# Side-chain edits in an antibody Fv against a bacterial superoxide dismutase

This site on a bacterial superoxide dismutase mixes acidic and polar groups with aromatic and aliphatic side chains, spread over loops, strands and helices. A binder must cover the nonpolar surface while offering partners to the polar groups it takes out of water.

Target sequence, possibly a single domain: MKIIAIEKEFKDVDWSNKSDILEQEARHVHGLYISEYLREIYFTEDNNAVLIMECKSLEHAKEILDELPLVKAKLIKFKIMQLNPYSGYKRIIKKDNIQEK

Starting Fv: VH: EVQLVQSGAEVKKPGESLKISCKASGYTSTSLEIGWVRQMPGKGLEWMGIIAIGNSTTRYSPSFQGQVTISADKSISTAYLQWSSLKASDTAMYYCARLRKYFFNLAYWGQGTLVTVSS VL: DIQMTQSPSSLSASVGDRVTITCQASQDVSYYLNWYQQKPGKAPKLLIYDASILFTGVPSRFSGSGSGTDFTLTISSLQPEDIATYYCQQSYDSSLKTFGQGTKVEIK

The two are predicted to dock like this:
Amino acid sequence: MKIIAIEKEFKDVDWSNKSDILEQEARHVHGLYISEYLREIYFTEDNNAVLIMECKSLEHAKEILDELPLVKAKLIKFKIMQLNPYSGYKRIIKKDNIQEK
Amino acid sequence: EVQLVQSGAEVKKPGESLKISCKASGYTSTSLEIGWVRQMPGKGLEWMGIIAIGNSTTRYSPSFQGQVTISADKSISTAYLQWSSLKASDTAMYYCARLRKYFFNLAYWGQGTLVTVSS
Amino acid sequence: DIQMTQSPSSLSASVGDRVTITCQASQDVSYYLNWYQQKPGKAPKLLIYDASILFTGVPSRFSGSGSGTDFTLTISSLQPEDIATYYCQQSYDSSLKTFGQGTKVEIK
């Protein structure tokens, strides 16, 4: 199951002293990438993380994300949504290819 | 886009108090950390300290600890730098800048406030 | 305290020259090293962060390298608009975001 997770932050956090926990976060994120639960990670212009994940379910994705150091420390949270495949290519598939068994 | 607008230039005498401001605008939803940087005439940049506006947590450079007070008003997204008793050596340009979350750099700077202290 | 030492303090070069400025930290700052450009009467501008990542809108003739204690800013082909003072800054320490003393770059 393909999932997008979008970081939401709390407004009352002091980020200036978080170097140690951010290193722990990066180590955990690297582990998720090696394990293939995390496919891509980016930051928005507002420096919010966007993760493209491959998990068994939304519940599984939430369990994985809940183990992130920043989430455990209640410094951030994620909004998560299932992604479905792009269906528009069906509009341009040749009839001959559709009829094969 | 974040904009930082500082209060106007100040001319003071030794022993007077002063509070200068840095207001963030165009800001919509995230945490806001404002750093203060001193530049004495003809000299380099000096880090003074930082405040997280949302909870008023401050961290000072050792050279400025006890010499200035950094404070904030969350309701108007404003950070302050203040002296209880100015010295001639406080004559400088003072910049505020926003520290970027995760990257710890200063991409957004105020225009500067020139403070002149002379007898 | 982490001290940042830049070399040289000033330099003069011709348009088109390759310019190199070095920055040395008194202790390991990992990749938490930024470079700024400041023109007279203006606020500093961010050029490079995380030692080597070019900030948005900065010309590609600027580059940064290094990690740990030794860092380099390079201007591959100096332009007239690059006349400025350049500062490195460590951002590893939570309380102290120390700047180097600056390097003034002039055109011959």
């Amino acid at each position: 199951m393909k999932i997008i997770a979008i970081e939401k932050e709390f407004k009352d956090v002091d980020w200036s002293n978080k170097s140690d926990i951010l290193e722990q976060e990066a180590r955990h994120v690297h582990g998720l990438y090696i394990s293939e639960y995390l496919r891509e990670i980016y930051f928005t212009e507002d420096n919010n993380a966007v993760l493209i994940m491959e998990c068994k379910s939304l519940e599984h994705a939430k369990e994985i994300l809940d183990e992130l150091p920043l989430v455990k420390a209640k410094l951030i949270k994620f909004k998560i949504m299932q992604l479905n495949p792009y269906s528009g290519y069906k509009r341009i598939i040749k009839k001959d290819n559709i009829q094969e068994k | 886009e974040v904009q930082l607008v500082q209060s106007g230039a100040e001319v003071k005498k030794p022993g007077e108090s002063l509070k200068i401001s840095c207001k963030a605008s165009g800001y919509t939803s995230t945490s806001l950390e404002i750093g203060w940087v001193r530049q004495m005439p003809g000299k380099g940049l000096e880090w003074m300290g930082i405040i997280a506006i949302g909870n008023s947590t401050t961290r000072y450079s050792p050279s400025f600890q006890g010499q200035v007070t950094i404070s904030a008003d969350k309701s108007i997204s404003t950070a302050y730098l203040q002296w209880s008793s100015l010295k001639a050596s406080d004559t400088a340009m003072y910049y505020c800048a926003r520290l970027r979350k995760y990257f710890f750099n200063l991409a957004y700077w105020g225009q500067g406030t020139l403070v002149t202290v002379s007898s | 305290d982490i001290q940042m030492t830049q070399s040289p303090s000033s330099l003069s070069a011709s348009v088109g020259d390759r310019v190199t400025i070095t920055c040395q930290a008194s202790q390991d700052v990992s990749y938490y090293l930024n470079w700024y450009q400041q023109k007279p009467g203006k606020a500093p501008k961010l050029l490079i962060y995380d030692a080597s990542i070019l900030f948005t809108g900065v010309p590609s003739r600027f580059s940064g390298s290094g990690s740990g204690t030794d860092f380099t800013l390079t201007i591959s082909s100096l332009q007239p608009e690059d006349i400025a003072t350049y500062y490195c800054q460590q951002s590893y320490d939570s309380s102290l975001k120390t700047f180097g003393q600056g390097t003034k770059v002039e055109i011959k």

All structures and effects come from a prediction model, and none has been confirmed by experiment. The prefixes H: and L: mark the antibody's heavy and light chains, each numbered sequentially, and unprefixed residues belong to the target. Each mutant is built on the current lead, initially the starting Fv, and compared with it.

## 1. L:serine 94 to aspartate

By the model's reckoning, this mutant binds about as well as the current lead. Like the serine, L:Asp94 in CDR-L3 rests against Asn17, and it adds a hydrogen bond to Ser19. The cost of desolvating a carboxylate may offset that bond. The serine stays.

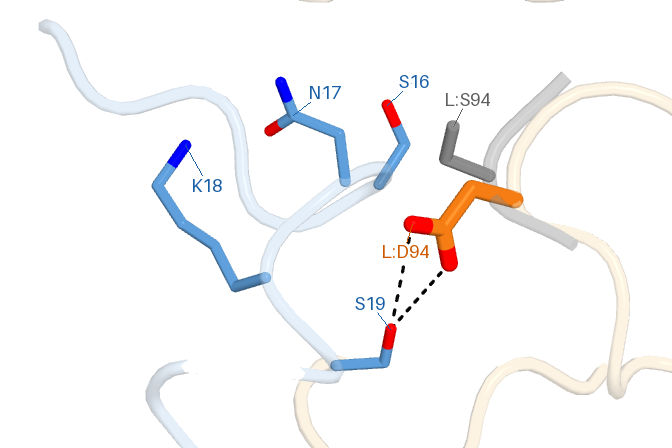
L:serine 94 to aspartate near Asn17 and Ser19, with the old side chain gray, the new one orange and target residues blue. Dashes in these pictures mark polar contacts in a single prediction; a bond that most other predictions lack is treated as absent in the text.

## 2. L:tyrosine 32 to tryptophan

Predicted affinity rises sharply. L:Tyr32 in CDR-L1 makes no stable target contact, whereas tryptophan lies against Ser19, Leu22 and Glu23 and hydrogen-bonds to Glu23. The larger indole probably bridges a gap to this helix, supplying both nonpolar surface and an NH donor. This mutant becomes the current lead.

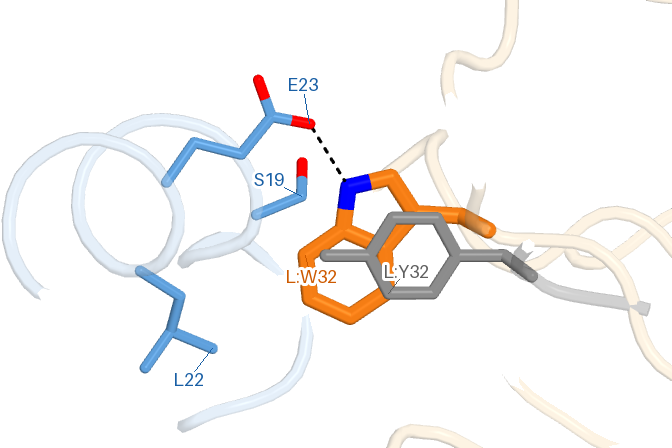
L:tyrosine 32 to tryptophan beside Ser19, Leu22 and Glu23.

## 3. H:lysine 101 to glutamine

Set against the current lead, computed affinity comes out far behind. H:Lys101 in CDR-H3 forms salt bridges with Glu7 and Glu9, contacts Trp15 and Asn47, and hydrogen-bonds to Asn48. The mutant has no reliable pose, so its contacts are unknown, but losing the cation between two carboxylates is a likely cause. The lysine is kept.

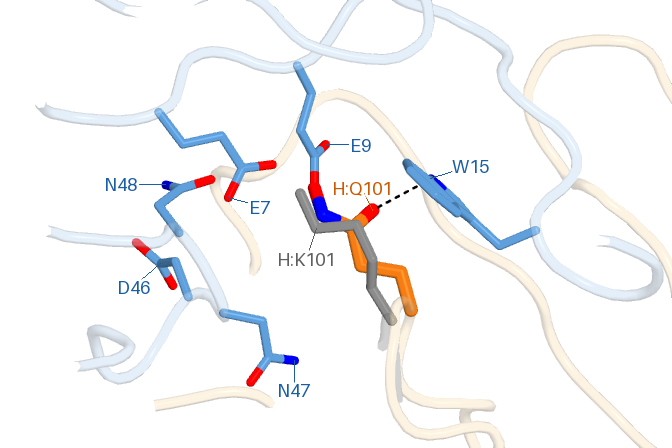
H:lysine 101 to glutamine among Glu7, Glu9, Trp15, Asn47 and Asn48.

## 4. H:isoleucine 50 to histidine

The binder's modelled hold on the target is weaker. Histidine preserves this CDR-H2 position's contact with Ser16 and adds a hydrogen bond to it, but H:Glu33 loses its bond to the Ser16 backbone. A ring here may disturb neighbouring polar contacts. Isoleucine remains.

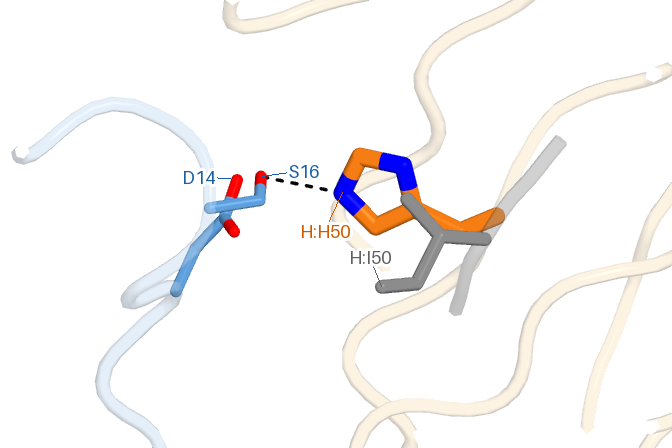
H:isoleucine 50 to histidine near Asp14 and Ser16.

## 5. L:lysine 97 to leucine

With this edit, the binder is expected to bind much worse. L:Lys97 in CDR-L3 hydrogen-bonds to the Ser16 backbone, while leucine has no side-chain donor and makes no lasting contact. H:Phe104 also loses Ser16 and Ser19, and L:Ser30 loses Glu23, suggesting that the lysine steadies the surrounding interface. The edit is dropped.

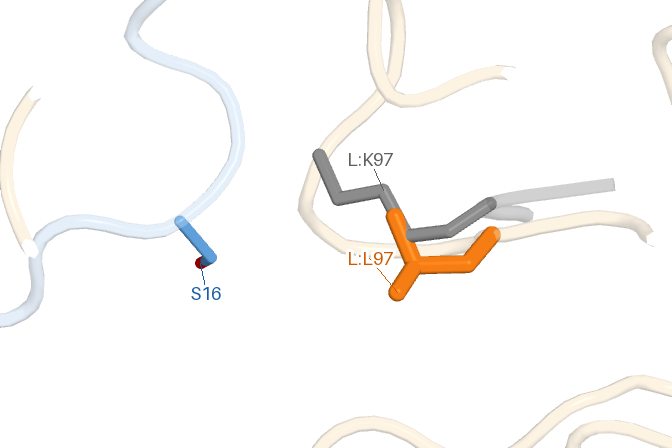
L:lysine 97 to leucine beside Ser16.

## 6. H:serine 31 to threonine

The model rates this mutant about level with the current lead. H:Ser31 in CDR-H1 only grazes Glu9 and Trp15. Threonine, with its extra methyl, packs against Trp15, while H:Arg100 loses a hydrogen bond to Asn47. These small changes may cancel, and serine is retained.

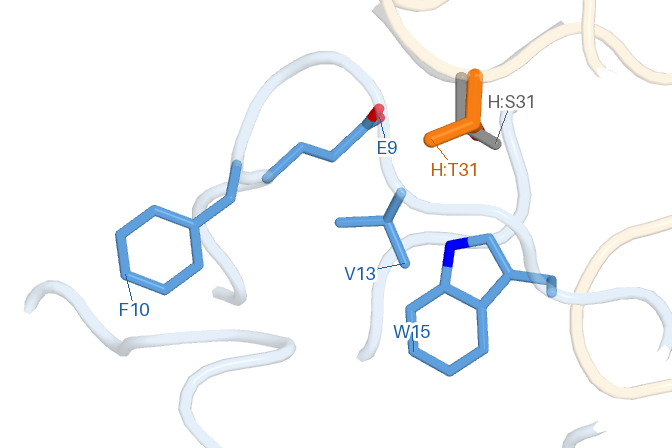
H:serine 31 to threonine near Glu9 and Trp15.

## 7. L:tryptophan 32 to histidine

Predicted affinity falls steeply. Histidine keeps none of the indole's contacts with Ser19, Leu22 and Glu23, and H:Phe104 loses Trp15, Lys18 and Ser19. Imidazole can also donate a hydrogen bond, but it seems too small to reach the helix. Tryptophan stays.

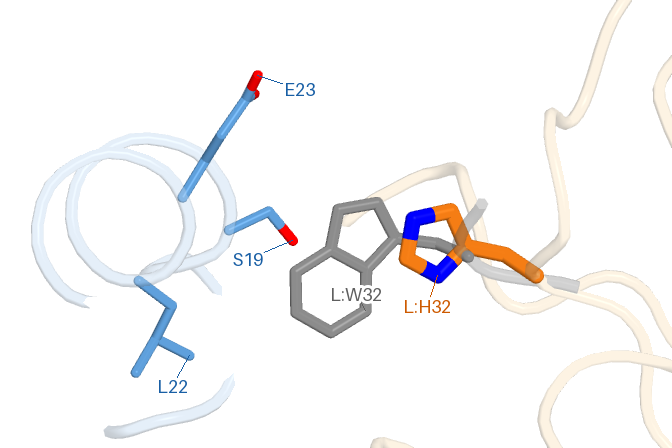
L:tryptophan 32 to histidine facing Ser19, Leu22 and Glu23.

## 8. H:phenylalanine 103 to isoleucine

Computed affinity trails the current lead by a wide margin. H:Phe103 in CDR-H3 lies against Phe43 and Asn47, whereas isoleucine merely brushes Asn47, and the H:Arg100 bond to Asn47 disappears. Hydrophobicity alone appears insufficient without the ring's reach and flat face. Phenylalanine is kept.

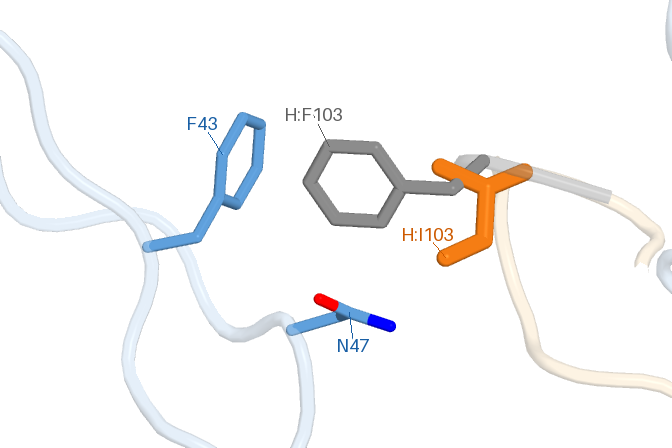
H:phenylalanine 103 to isoleucine beside Phe43 and Asn47.

## 9. H:arginine 100 to histidine

The modelled grip on the target is much weaker. Both residues hydrogen-bond from CDR-H3 to Asn47, and histidine also packs against it, so local contacts do not explain the drop. Losses elsewhere (H:Thr30 with Glu9, H:Ala52 with Asp14, H:Phe103 with Asn47) suggest that arginine helps position the loops. It remains in place.

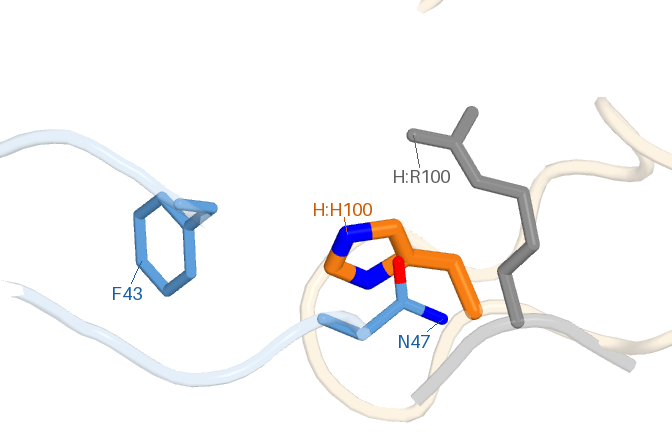
H:arginine 100 to histidine near Phe43 and Asn47.

## 10. L:tyrosine 92 to phenylalanine

Once this edit is made, binding is expected to worsen. L:Tyr92 in CDR-L3 packs against Ser19 and Asp20, bonding to Ser19 through its backbone and to Asp20 through its side chain. Phenylalanine hardly reaches Ser19, and several neighbouring contacts lapse. A polar tip probably secures this position against the acidic helix. The edit is not kept.

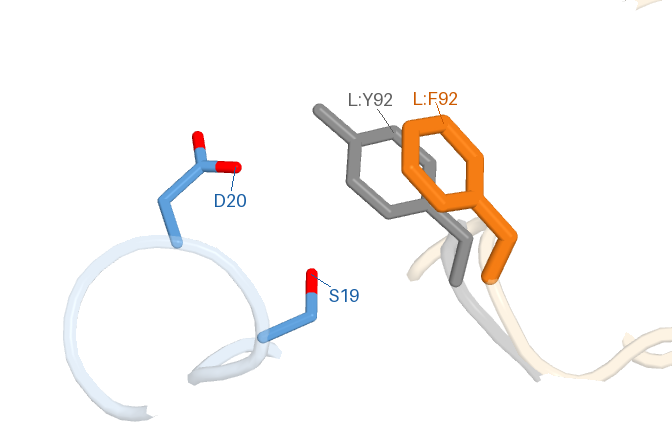
L:tyrosine 92 to phenylalanine beside Ser19 and Asp20.

## 11. H:alanine 52 to glutamine and L:tyrosine 92 to arginine

By the model's estimate, the double mutant is a stronger binder than the current lead. H:Gln52 in CDR-H2 keeps alanine's contact with Asp14 and extends to Asp12, hydrogen-bonding to its backbone. L:Arg92 keeps the backbone bond to Ser19 and trades the Asp20 contacts for a salt bridge with Glu23, which L:Ser30 releases. Both changes plausibly suit this acidic surface, though their contributions cannot be separated. Both are carried forward.

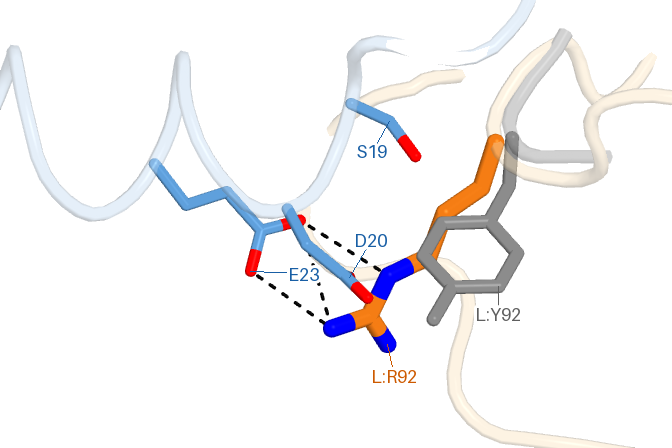
L:tyrosine 92 to arginine near Ser19, Asp20 and Glu23.

## 12. H:tyrosine 102 to valine and L:tryptophan 32 to threonine

Predicted affinity goes down sharply. H:Tyr102 in CDR-H3 hydrogen-bonds to Glu7 and packs against it, Trp15, Leu22, Phe43, Asn47 and Leu70. Valine only skims Leu22, Phe43 and Asn47, while L:Thr32 has no persistent target contact. Either truncation could account for much of the loss, and neither is adopted.

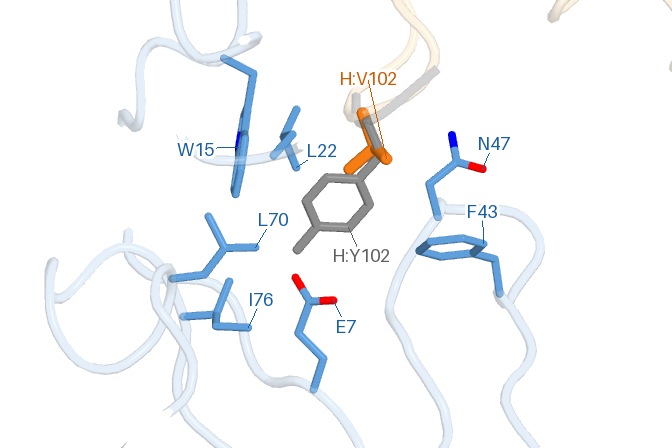
H:tyrosine 102 to valine among Glu7, Trp15, Leu22, Phe43, Asn47 and Leu70.

## 13. H:phenylalanine 104 to leucine

Computed affinity comes out ahead of the current lead. Leucine retains this CDR-H3 position's contacts with Trp15, Ser19 and Leu22 but gives up Ser16 and Lys18. Meanwhile, L:Arg92 moves its salt bridge from Glu23 to Asp20, and L:Ser30 regains Glu23. The smaller side chain may let the light chain settle better against the helix. This mutant becomes the current lead.

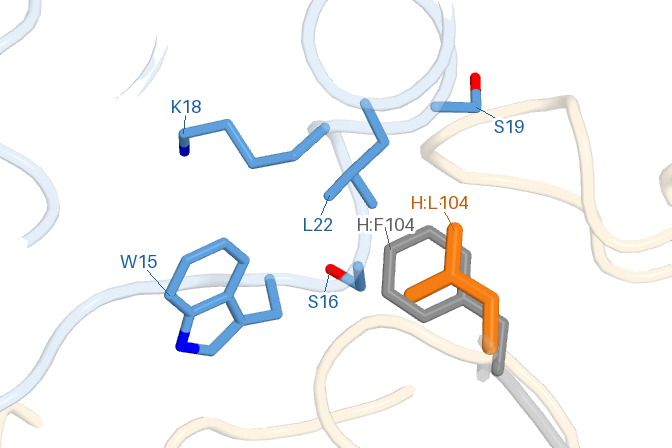
H:phenylalanine 104 to leucine near Trp15, Ser16, Lys18, Ser19 and Leu22.

## 14. H:threonine 28 to leucine and H:isoleucine 50 to tyrosine

The binder's predicted hold loosens. In CDR-H1, H:Leu28 replaces a hydrogen bond to Asp46 with simple packing, a poor match for a carboxylate. H:Tyr50 keeps the Ser16 contact and both touches and hydrogen-bonds to Asp14. As with histidine, a ring at H:50 accompanies a loss despite a new bond, but here either edit could be responsible. Both are discarded.

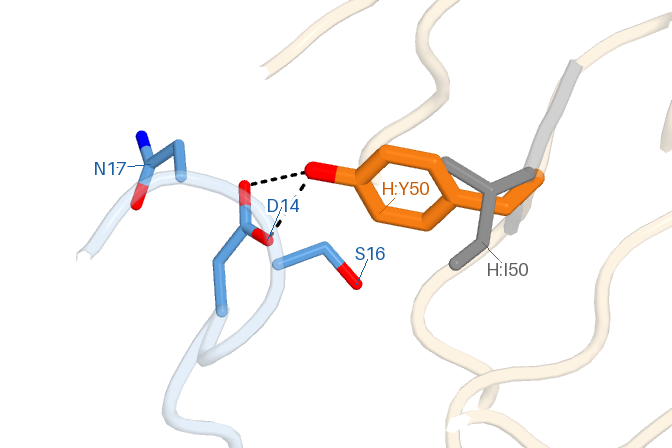
H:isoleucine 50 to tyrosine near Asp14, Ser16 and Asn17.

## 15. H:tyrosine 27 to glutamate and H:tyrosine 102 to isoleucine

With these edits, the binder is expected to bind less well. H:27 in CDR-H1 makes only marginal contact with Asp46 in either form, though glutamate brings a like charge near it. H:Ile102 still packs against Trp15, Leu22 and Phe43 but loses Glu7, Asn47 and Leu70. That reduced coverage is a plausible cause, although the pairing prevents a firm assignment. Both tyrosines stay.

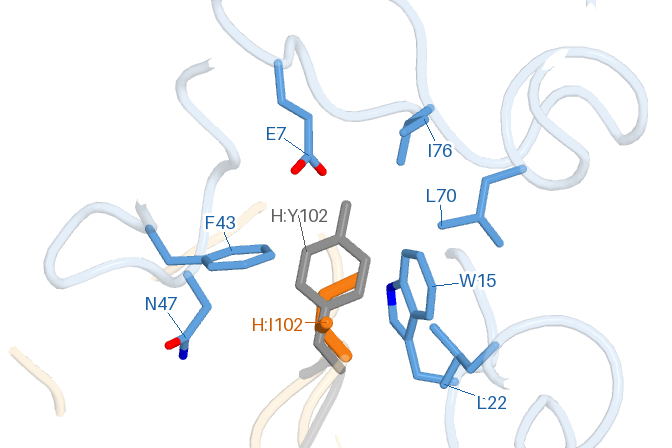
H:tyrosine 102 to isoleucine among Glu7, Trp15, Leu22, Phe43, Asn47 and Leu70.

## 16. H:asparagine 55 to serine

In the model, this mutant roughly matches the current lead. H:Asn55 in CDR-H2 packs against Asp12 and hydrogen-bonds to its backbone, whereas the shorter serine scarcely reaches it. The contact may contribute little, or new packing of H:Gln52 against Val13 may compensate. Asparagine is retained.

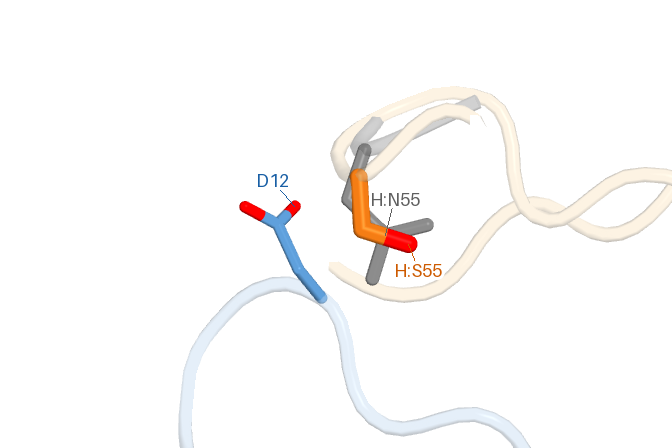
H:asparagine 55 to serine beside Asp12.

## 17. H:glutamate 33 to aspartate

Predicted affinity stays about the same. H:Glu33 in CDR-H1 packs against Asp14 and Trp15 and hydrogen-bonds to Ser16 and to the Trp15 and Ser16 backbones. Of these, aspartate keeps only the Trp15 backbone bond, so the contacts do not readily explain the tie. Both acids sit close to the like charge of Asp14. Glutamate stays.

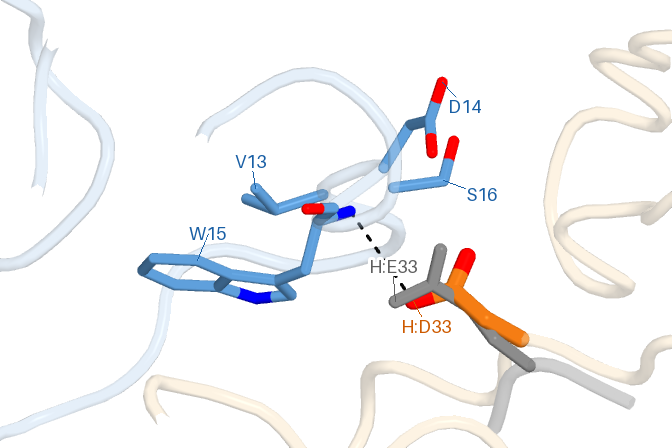
H:glutamate 33 to aspartate near Asp14, Trp15 and Ser16.

## The resulting design

The best design is mutant 13, which carries L:Trp32, L:Arg92, H:Gln52 and H:Leu104. It is predicted to bind far better than the starting Fv, and its interface is modelled with confidence.

Final Fv: VH: EVQLVQSGAEVKKPGESLKISCKASGYTSTSLEIGWVRQMPGKGLEWMGIIQIGNSTTRYSPSFQGQVTISADKSISTAYLQWSSLKASDTAMYYCARLRKYFLNLAYWGQGTLVTVSS VL: DIQMTQSPSSLSASVGDRVTITCQASQDVSYWLNWYQQKPGKAPKLLIYDASILFTGVPSRFSGSGSGTDFTLTISSLQPEDIATYYCQQSRDSSLKTFGQGTKVEIK

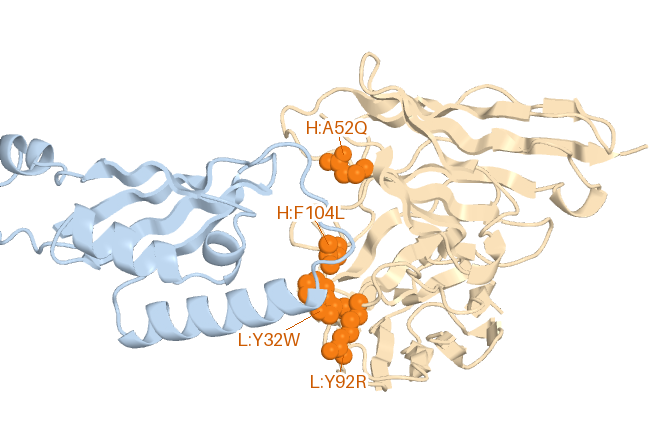
The final complex, with the target pale blue, the binder pale orange and side chains that differ from the start as orange spheres.

## What the predictions favor at this site

The predictions favor an interface centred on CDR-H3, with a cation at H:101 facing Glu7 and Glu9, and aromatic rings at H:102 and H:103 covering the surface around Phe43 and Asn47. H:102 is tested only in paired edits, but tyrosine reaches furthest. Leucine is preferred to phenylalanine at H:104, and arginine to histidine at H:100.

On the light chain, they favor tryptophan at L:32 against Leu22 and Glu23, lysine at L:97 for the Ser16 backbone, and a polar or cationic tip at L:92 for Asp20 or Glu23. Arginine there is supported only together with H:Gln52, which reaches the Asp12 loop. The edits tried at H:31, H:33, H:55 and L:94 make little predicted difference.

The models argue against removing either lysine's charge, shrinking the aromatics at L:32, H:102 or H:103, and placing a ring at H:50. An added hydrogen bond does not by itself ensure a predicted gain.